Engineer: The target is acyl carrier protein from Actinomycetes: MSLRADLYADITGFLTAKCDADPDELSAESDLYNDIGIDSLDLVAMAQTLQGAYGISMDDERIGSLRTVGDVLEFAVSKVETTATV

The starting minibinder is: SNEGKTAAERVRELMEQMARKLERAAEKAEGYRRAYEGRGEPLGPPDARRIRAAPVNVINYYTRKIRRVLEEAQ

A model of the two together, with the target as the first chain:
């Protein structure tokens, strides 16, 4: 199973389980705040979960600029790939 | 589903959801404060900013949804 598929499942799983997102309405284009209705602490909690699961760091100011599920996905993919090449 | 629900019922449900989300945001904020206290540190500026923003995120989301319900009922 691909890294991207695993990360997408983990991201959408967090949103449905912890943030009450409707799984039938989630997509990479879903806006975290406007479509899903997360708060800024949810985003940090999600990042912390991904950090633990994948052994990566997602604790920079760029987290605040992430808008969509796809943005979180691509950011996390980038961090995993960067960590794996080191 | 929303089938058969009045606008007033939909608004009441959204207000109840908003209240629960605000309570959860306050609980999360308290968790962050306790972690910093446990380390003997002042609340870090990025987390302080996020704690302040969280209830605003919730209020903005639900206000937009409630407005949509009311506009549809006109």
């Amino acid at each position: 199973m691909s890294l991207r598929a695993d990360l997408y499942a983990d991201i959408t799983g967090f949103l449905t389980a912890k943030c009450d997102a409707d799984p039938d309405e989630l997509s990479a284009e879903s806006d975290l705040y406007n479509d899903i209705g997360i708060d800024s602490l949810d985003l940090v909690a999600m990042a912390q979960t991904l950090q633990g699961a994948y052994g990566i760091s997602m604790d920079d100011e760029r987290i605040g600029s992430l808008r969509t599920v796809g943005d979180v996905l691509e950011f996390a993919v980038s961090k995993v790939e960067t960590t794996a090449t080191v | 589903s929303n089938e058969g629900k009045t606008a007033a019922e939909r608004v009441r449900e959204l207000m109840e959801q908003m209240a629960r989300k605000l309570e959860r945001a306050a609980e999360k904020a308290e968790g962050y404060r306790r972690a910093y206290e446990g380390r003997g540190e002042p609340l870090g500026p990025p987390d302080a900013r996020r704690i302040r923003a969280a209830p605003v995120n919730v209020i903005n989301y639900y206000t937009r949804k409630i407005r949509r319900v009311l506009e549809e009922a006109q």

Analyst: All structures and outcomes described here are computed predictions, unverified by measurement.

Engineer: Might the binder's Ala53Leu/Tyr61His variant be expected to bind the target more poorly?

Analyst: Yes, far poorer binding is expected, with no reliable binding arrangement. On the binder's second helix, Ala53 only grazes target Ser40, while Tyr61 rests against target Asn34, Ile36 and Gly37. Histidine may cover that patch less well, or leucine may crowd its neighbour; the effects cannot be separated.

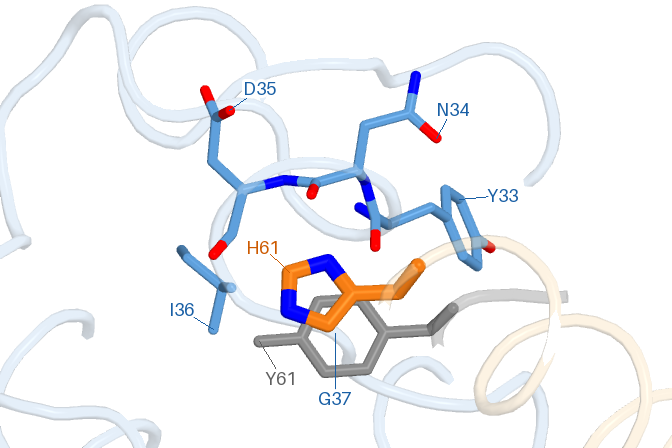
Tyr61His near target Tyr33, Asn34, Asp35, Ile36 and Gly37, with the old side chain gray, the new one orange and target residues blue. Here and below, any dashes link polar atoms that lie close in one sampled model; the text counts only contacts that most of the models share.

Engineer: Is Ala25Ile/Arg49Lys predicted to be the better binder here?

Analyst: No, predicted worse. On the first helix, Ala25 skims target Asp39 and Leu41, whereas isoleucine presses against Asp39. On the second, Arg49 brushes target Glu61, and lysine finds no lasting partner. Binder Lys21 gains a hydrogen bond to the target's Gly37 backbone, so the contacts do not readily explain the decline.

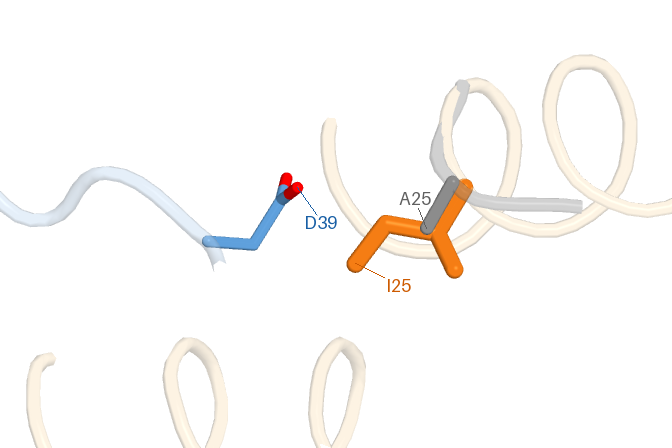
Ala25Ile beside target Asp39.

Engineer: Could Lys28Arg/Tyr32Arg weaken the interaction with the target?

Analyst: Yes, it likely weakens it greatly, leaving the binder's placement uncertain. In the parent's first helix, Lys28 forms salt bridges with target Asp39 and Asp42 and touches Leu41, while Tyr32 covers target Leu41 and Val44. A charged arginine probably suits that nonpolar patch less than an aromatic ring does, though either mutation could be responsible.

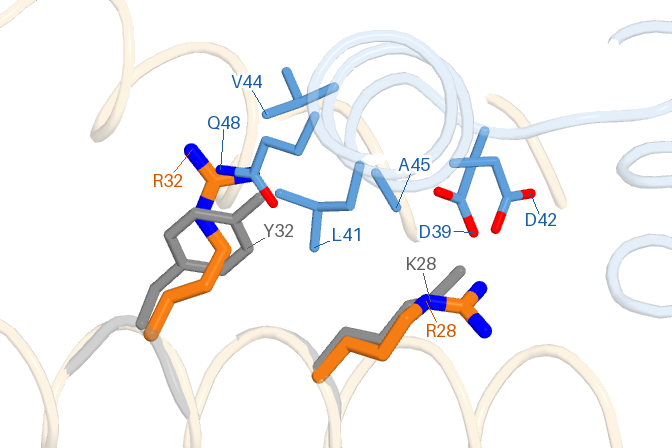
Lys28Arg/Tyr32Arg laid onto the parent's pose, with target Asp39, Leu41, Asp42 and Val44.

Engineer: Ala54Gln: keep or toss, binding-wise?

Analyst: Toss; predicted binding worsens sharply, and no convincing complex emerges. Ala54, on the second helix, nestles against target Asp39 and Leu41, with a backbone hydrogen bond to Ser40. Such a close approach probably leaves room for a methyl group but not for glutamine.

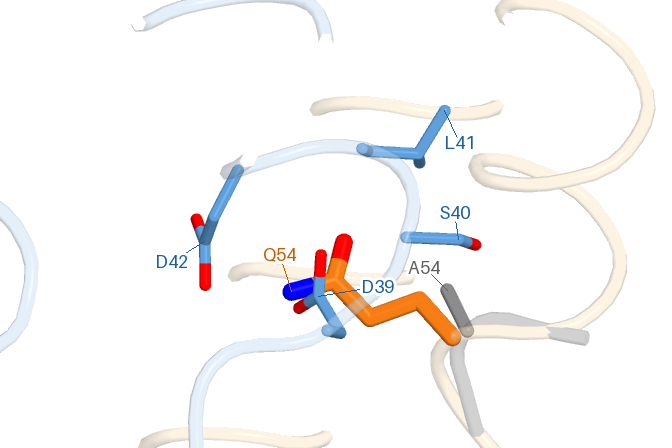
Ala54Gln laid onto the parent's pose, with target Asp39, Ser40, Leu41 and Asp42.

Engineer: Determine whether binding rises after Ala25Val.

Analyst: No, it is predicted to stay about flat, so the parent sequence stands. Valine turns alanine's glancing touch on target Asp39 into fuller contact, but binder Ile51 loses target Leu41. The changes may offset each other.

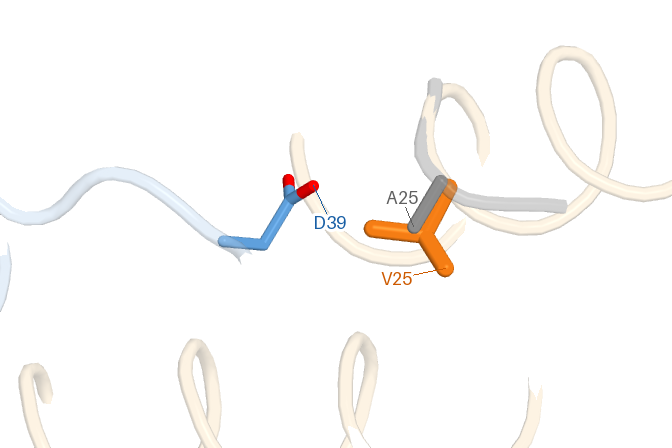
Ala25Val beside target Asp39.

Engineer: Might Arg24Gln/Arg50Phe be expected to bind more poorly?

Analyst: No; it is expected to bind better, and becomes the parent sequence. On the second helix, Phe50 retains arginine's backbone hydrogen bond to target Ser40 and its contact with Ser40 and Val44, and also reaches Gly64. On the first, Gln24 gives up a salt bridge with target Asp20. Binder Pro46 gains target Val44, while binder Ile51 loses target Leu41. The ring plausibly suits this largely uncharged surface, although the pairing prevents crediting it alone.

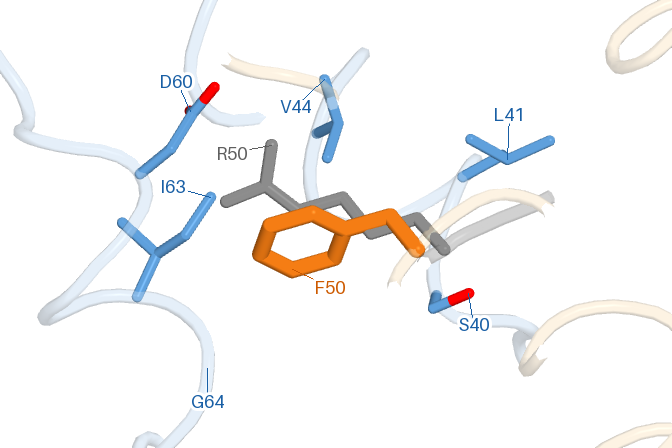
Arg50Phe among target Ser40, Val44, Asp60 and Gly64.

Engineer: Is Ala29Leu/Phe50Asn predicted to be the better binder?

Analyst: No, predicted far worse, without a dependable docked structure. Ala29, on the first helix, only just reaches target Leu41, and leucine may not fit there. Alternatively, small, polar asparagine may fail to replace the ring against target Ser40, Val44 and Gly64.

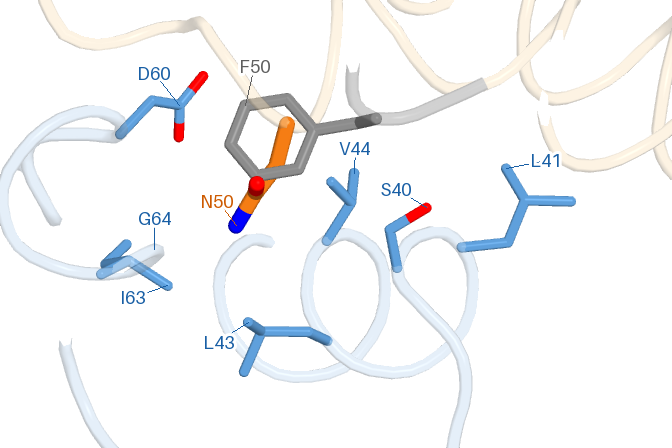
Phe50Asn with target Ser40, Val44 and Gly64.

Engineer: Could Gly44Thr/Pro46Ser weaken the interaction?

Analyst: Unlikely; it is predicted to strengthen it, and this becomes the parent sequence. Binder position 44, in a loop, has no stable target contact before or after. Ser46, early in the second helix, loses proline's contact with target Val44, but binder Ile51 regains target Leu41. Replacing glycine and proline changes backbone flexibility, so the helix may settle differently; the new side chains' contacts do not explain the gain.

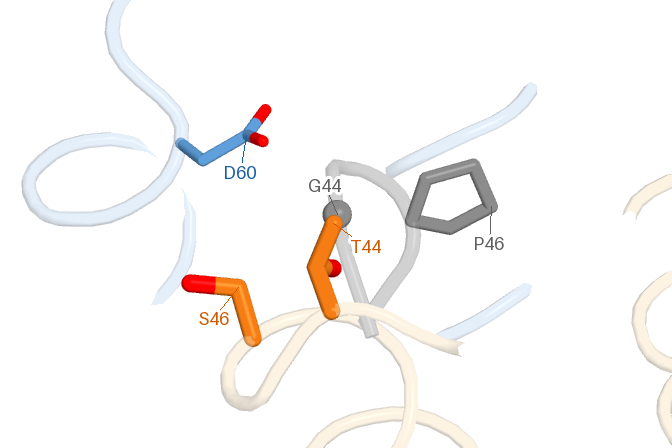
Gly44Thr/Pro46Ser near target Asp60, with the old binder laid onto the new pose.

Engineer: Arg33Ile/Arg68Lys: keep or toss?

Analyst: Either. Predicted binding is about the same, and the parent sequence stays. Position 33 on the first helix and position 68 on the second do not consistently engage the target in either form, which probably explains their tolerance.

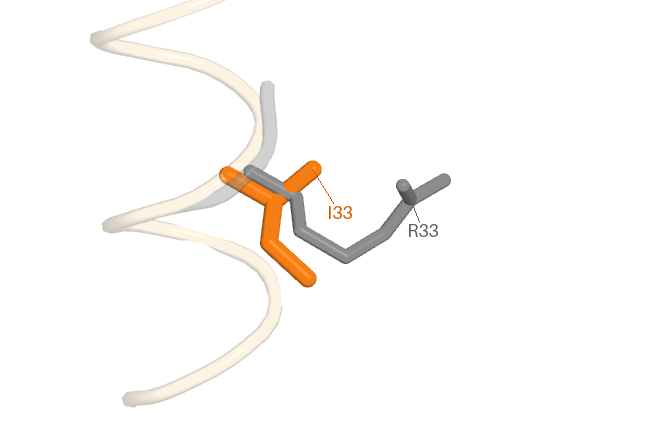
Arg33Ile, with no target residue close enough to draw.

Engineer: Determine whether binding rises after Gln24Arg.

Analyst: No, computed binding stays roughly level, so Gln24 remains. The restored arginine does not recover its salt bridge with target Asp20, which pairs with binder Lys21 in the parent. Binder Arg64 gains a hydrogen bond to target Asn34 without evident benefit. This suggests that Phe50 drove the earlier Arg24Gln/Arg50Phe improvement.

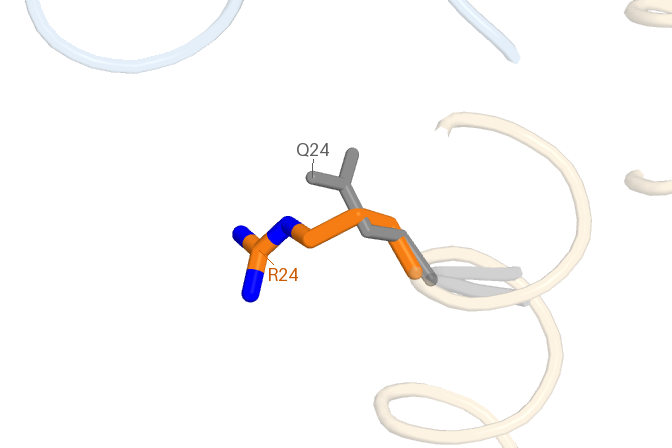
Gln24Arg, with no target residue near enough to show.

Engineer: Might Lys28Arg/Phe50Tyr be expected to bind more poorly?

Analyst: Yes, much poorer binding is expected, though the contacts hardly show why. Arg28 keeps the salt bridges with target Asp39 and Asp42 and adds a hydrogen bond to the Leu41 backbone, while Tyr50 keeps phenylalanine's contacts. Elsewhere, binder Val58 meets target Asp39, binder Asp47 no longer lies near target Asp60, and binder Lys21 loses its bridge to target Asp20. Arginine's bulkier tip or tyrosine's hydroxyl may be costly to accommodate.

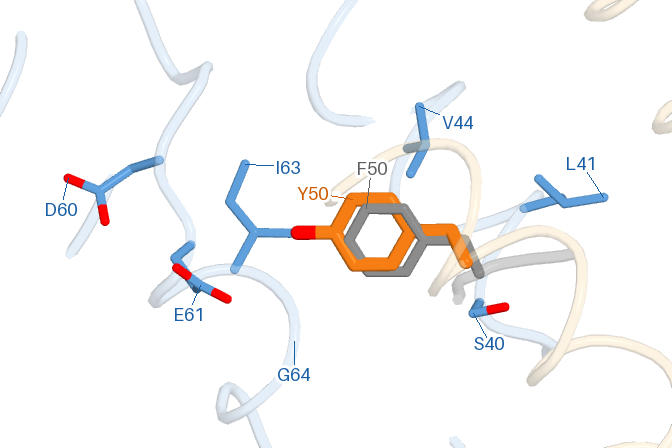
Phe50Tyr among target Ser40, Val44, Asp60 and Gly64.

Engineer: Is Phe50Leu/Ile51Arg predicted to be the better binder?

Analyst: No, predicted far worse. Leu50 holds on to target Ser40 but loses Val44 and Gly64. Next along the second helix, Arg51 still touches target Leu41, but brings a charge to a hydrophobic contact. Either change could account for the drop.

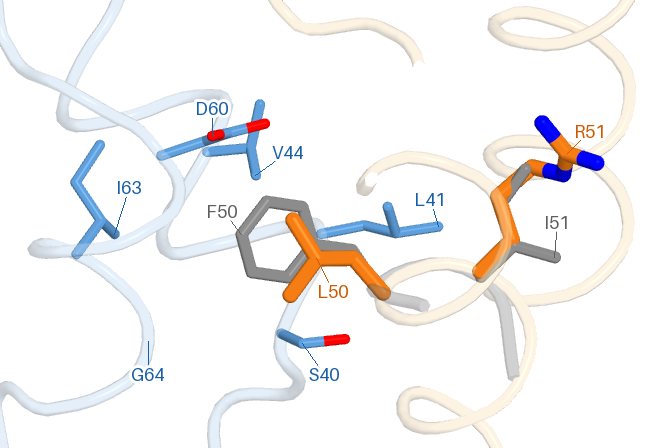
Phe50Leu/Ile51Arg with target Ser40, Leu41, Val44 and Gly64.

Engineer: Could Lys21Arg/Ile51Met weaken the interaction?

Analyst: Yes, weaker binding is predicted. On the first helix, Arg21 trades lysine's salt bridge with target Asp20 for bridges to Asp39 and Asp42 and a hydrogen bond to the Gly37 backbone. Met51 scarcely reaches target Leu41, and binder Arg64 shifts its hydrogen bond from the backbone of target Asn34 to its side chain. The new bridges may add little because binder Lys28 already serves those aspartates, while the looser hydrophobic fit may cost something.

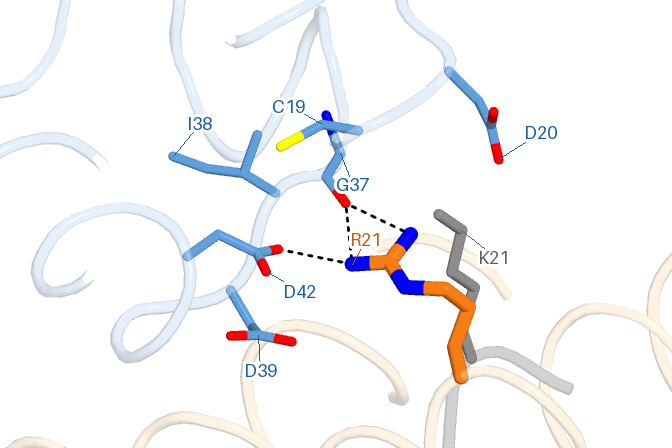
Lys21Arg with target Asp20, Gly37, Asp39 and Asp42.

Engineer: Ile51Trp: keep or toss?

Analyst: Toss; modelled binding worsens greatly, and the binder cannot be placed with confidence. Isoleucine fits against target Leu41. Tryptophan is also hydrophobic, so its size and shape are the likely problem.

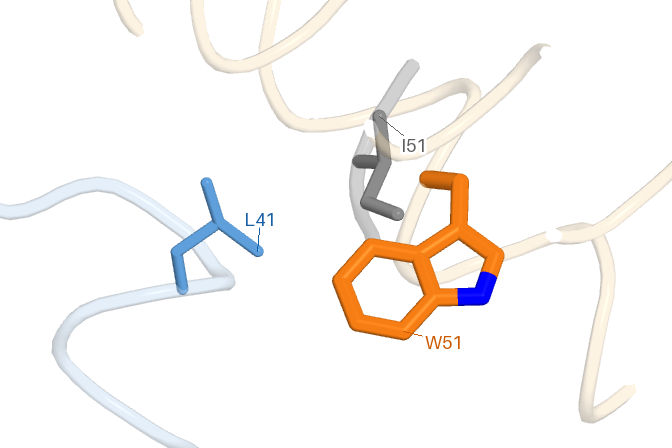
Ile51Trp beside target Leu41.

Engineer: Determine whether binding rises after Lys28Gln/Phe50Ala.

Analyst: No, it is predicted to fall steeply. Neutral Gln28 still touches target Leu41 but loses the salt bridges to Asp39 and Asp42. Ala50 keeps target Ser40 but cannot reach Val44 or Gly64. Binder Lys21 leaves target Asp20 for the vacated aspartates, and binder Val58 meets target Asp39, apparently without making up for the missing charge, ring or both.

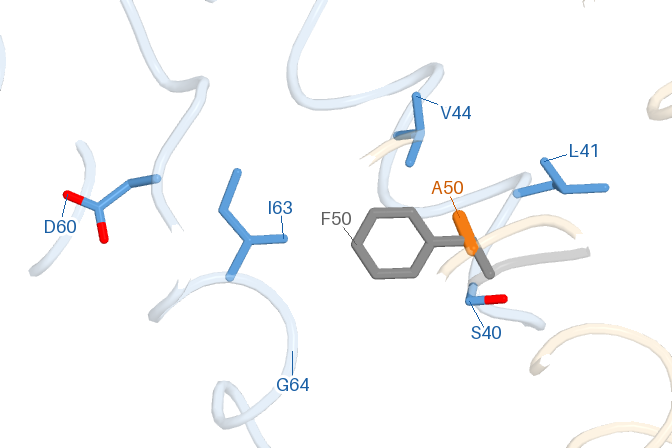
Phe50Ala with target Ser40, Val44 and Gly64.

Engineer: Might Arg64Gln be expected to bind more poorly?

Analyst: No; similar binding is expected, and the parent sequence is retained. At this second-helix position, glutamine loses arginine's packing against target Asn34 but preserves the hydrogen bond to its backbone. Positive charge seems unnecessary here.

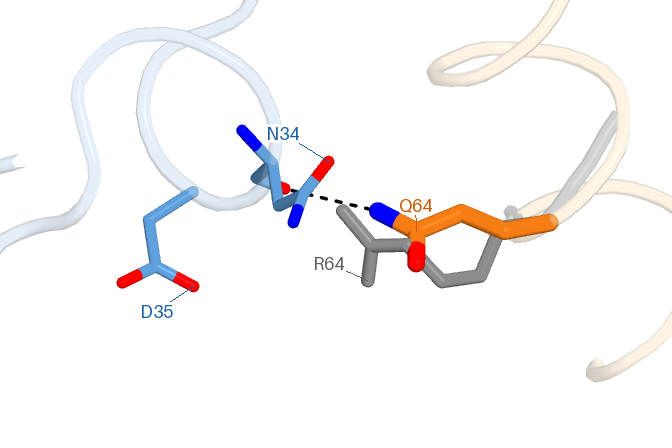
Arg64Gln beside target Asn34 and Asp35.

Engineer: Is Asp47Met predicted to be the better binder?

Analyst: Yes, predicted better, and it becomes the parent sequence. Asp47, on the second helix, puts a negative charge near target Asp60. Methionine removes that charge and lies against target Val44, while binder Ser46 now contacts target Asp60. Both relief of repulsion and added hydrophobic contact probably help.

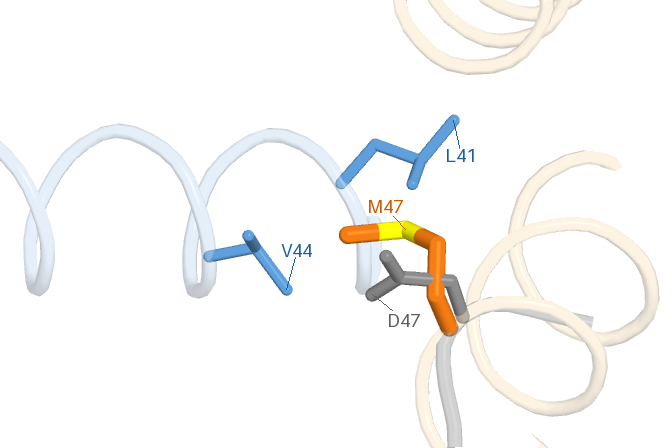
Asp47Met beside target Leu41 and Val44.

Engineer: Could Lys21His/Tyr61Asp weaken the interaction?

Analyst: Yes, severe weakening is predicted, with no trustworthy bound structure. Mostly neutral histidine is a doubtful substitute in the salt bridge to target Asp20. Aspartate removes the ring covering target Asn34, Ile36 and Gly37 and adds negative charge near an acidic surface. Either could be to blame.

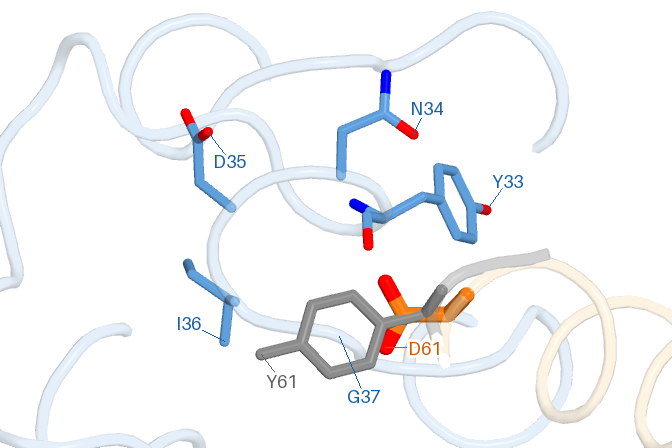
Tyr61Asp laid onto the parent's pose, with target Asn34, Asp35, Ile36 and Gly37.

Engineer: Which sequence is best overall?

Analyst: The one carrying Arg24Gln/Gly44Thr/Pro46Ser/Asp47Met/Arg50Phe, which has a confidently modelled interface and is predicted to bind far better than the start: SNEGKTAAERVRELMEQMARKLEQAAEKAEGYRRAYEGRGEPLTPSMARFIRAAPVNVINYYTRKIRRVLEEAQ

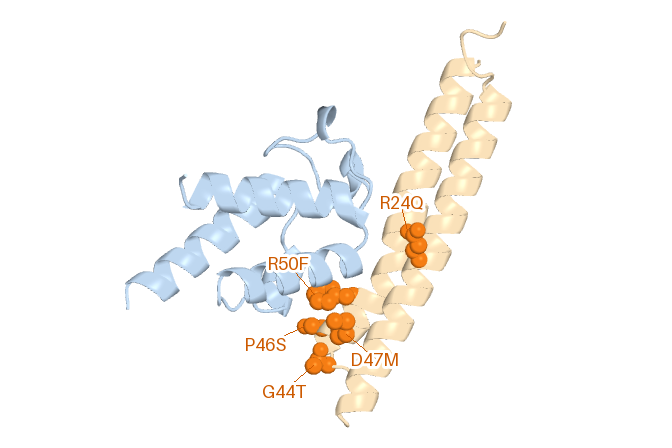
The final complex, with the target pale blue, the binder pale orange and side chains that differ from the start as orange spheres.

Engineer: What does this target want from a binder?

Analyst: The predictions favor snug nonpolar contact around target Leu41 and Val44, bordered by positive charges facing the aspartates. On the first helix, that means Lys21 for target Asp20, Lys28 for target Asp39 and Asp42, and Tyr32 over target Leu41, Val44 and Gln48.

On the second helix, they favor uncharged, hydrophobic Met47 against target Val44, Phe50 across target Ser40, Val44, Asp60 and Gly64, and compact Ile51 against target Leu41. Small Ala54 and polar Asn57 hydrogen-bond with target Ser40, and aromatic Tyr61 covers target Asn34, Ile36 and Gly37. Support for binder positions 21, 28, 32 and 61 comes from contacts and paired mutations, and for Asn57 from contacts alone. Binder Thr44 and Ser46 are favored together, while positions 24, 33, 64 and 68 tolerate the substitutions tried.

The predictions argue against bulk at binder positions 51 and 54, negative charge near target Asp60, and probably any of the tested replacements for binder Lys28 or Phe50, even similar-looking ones.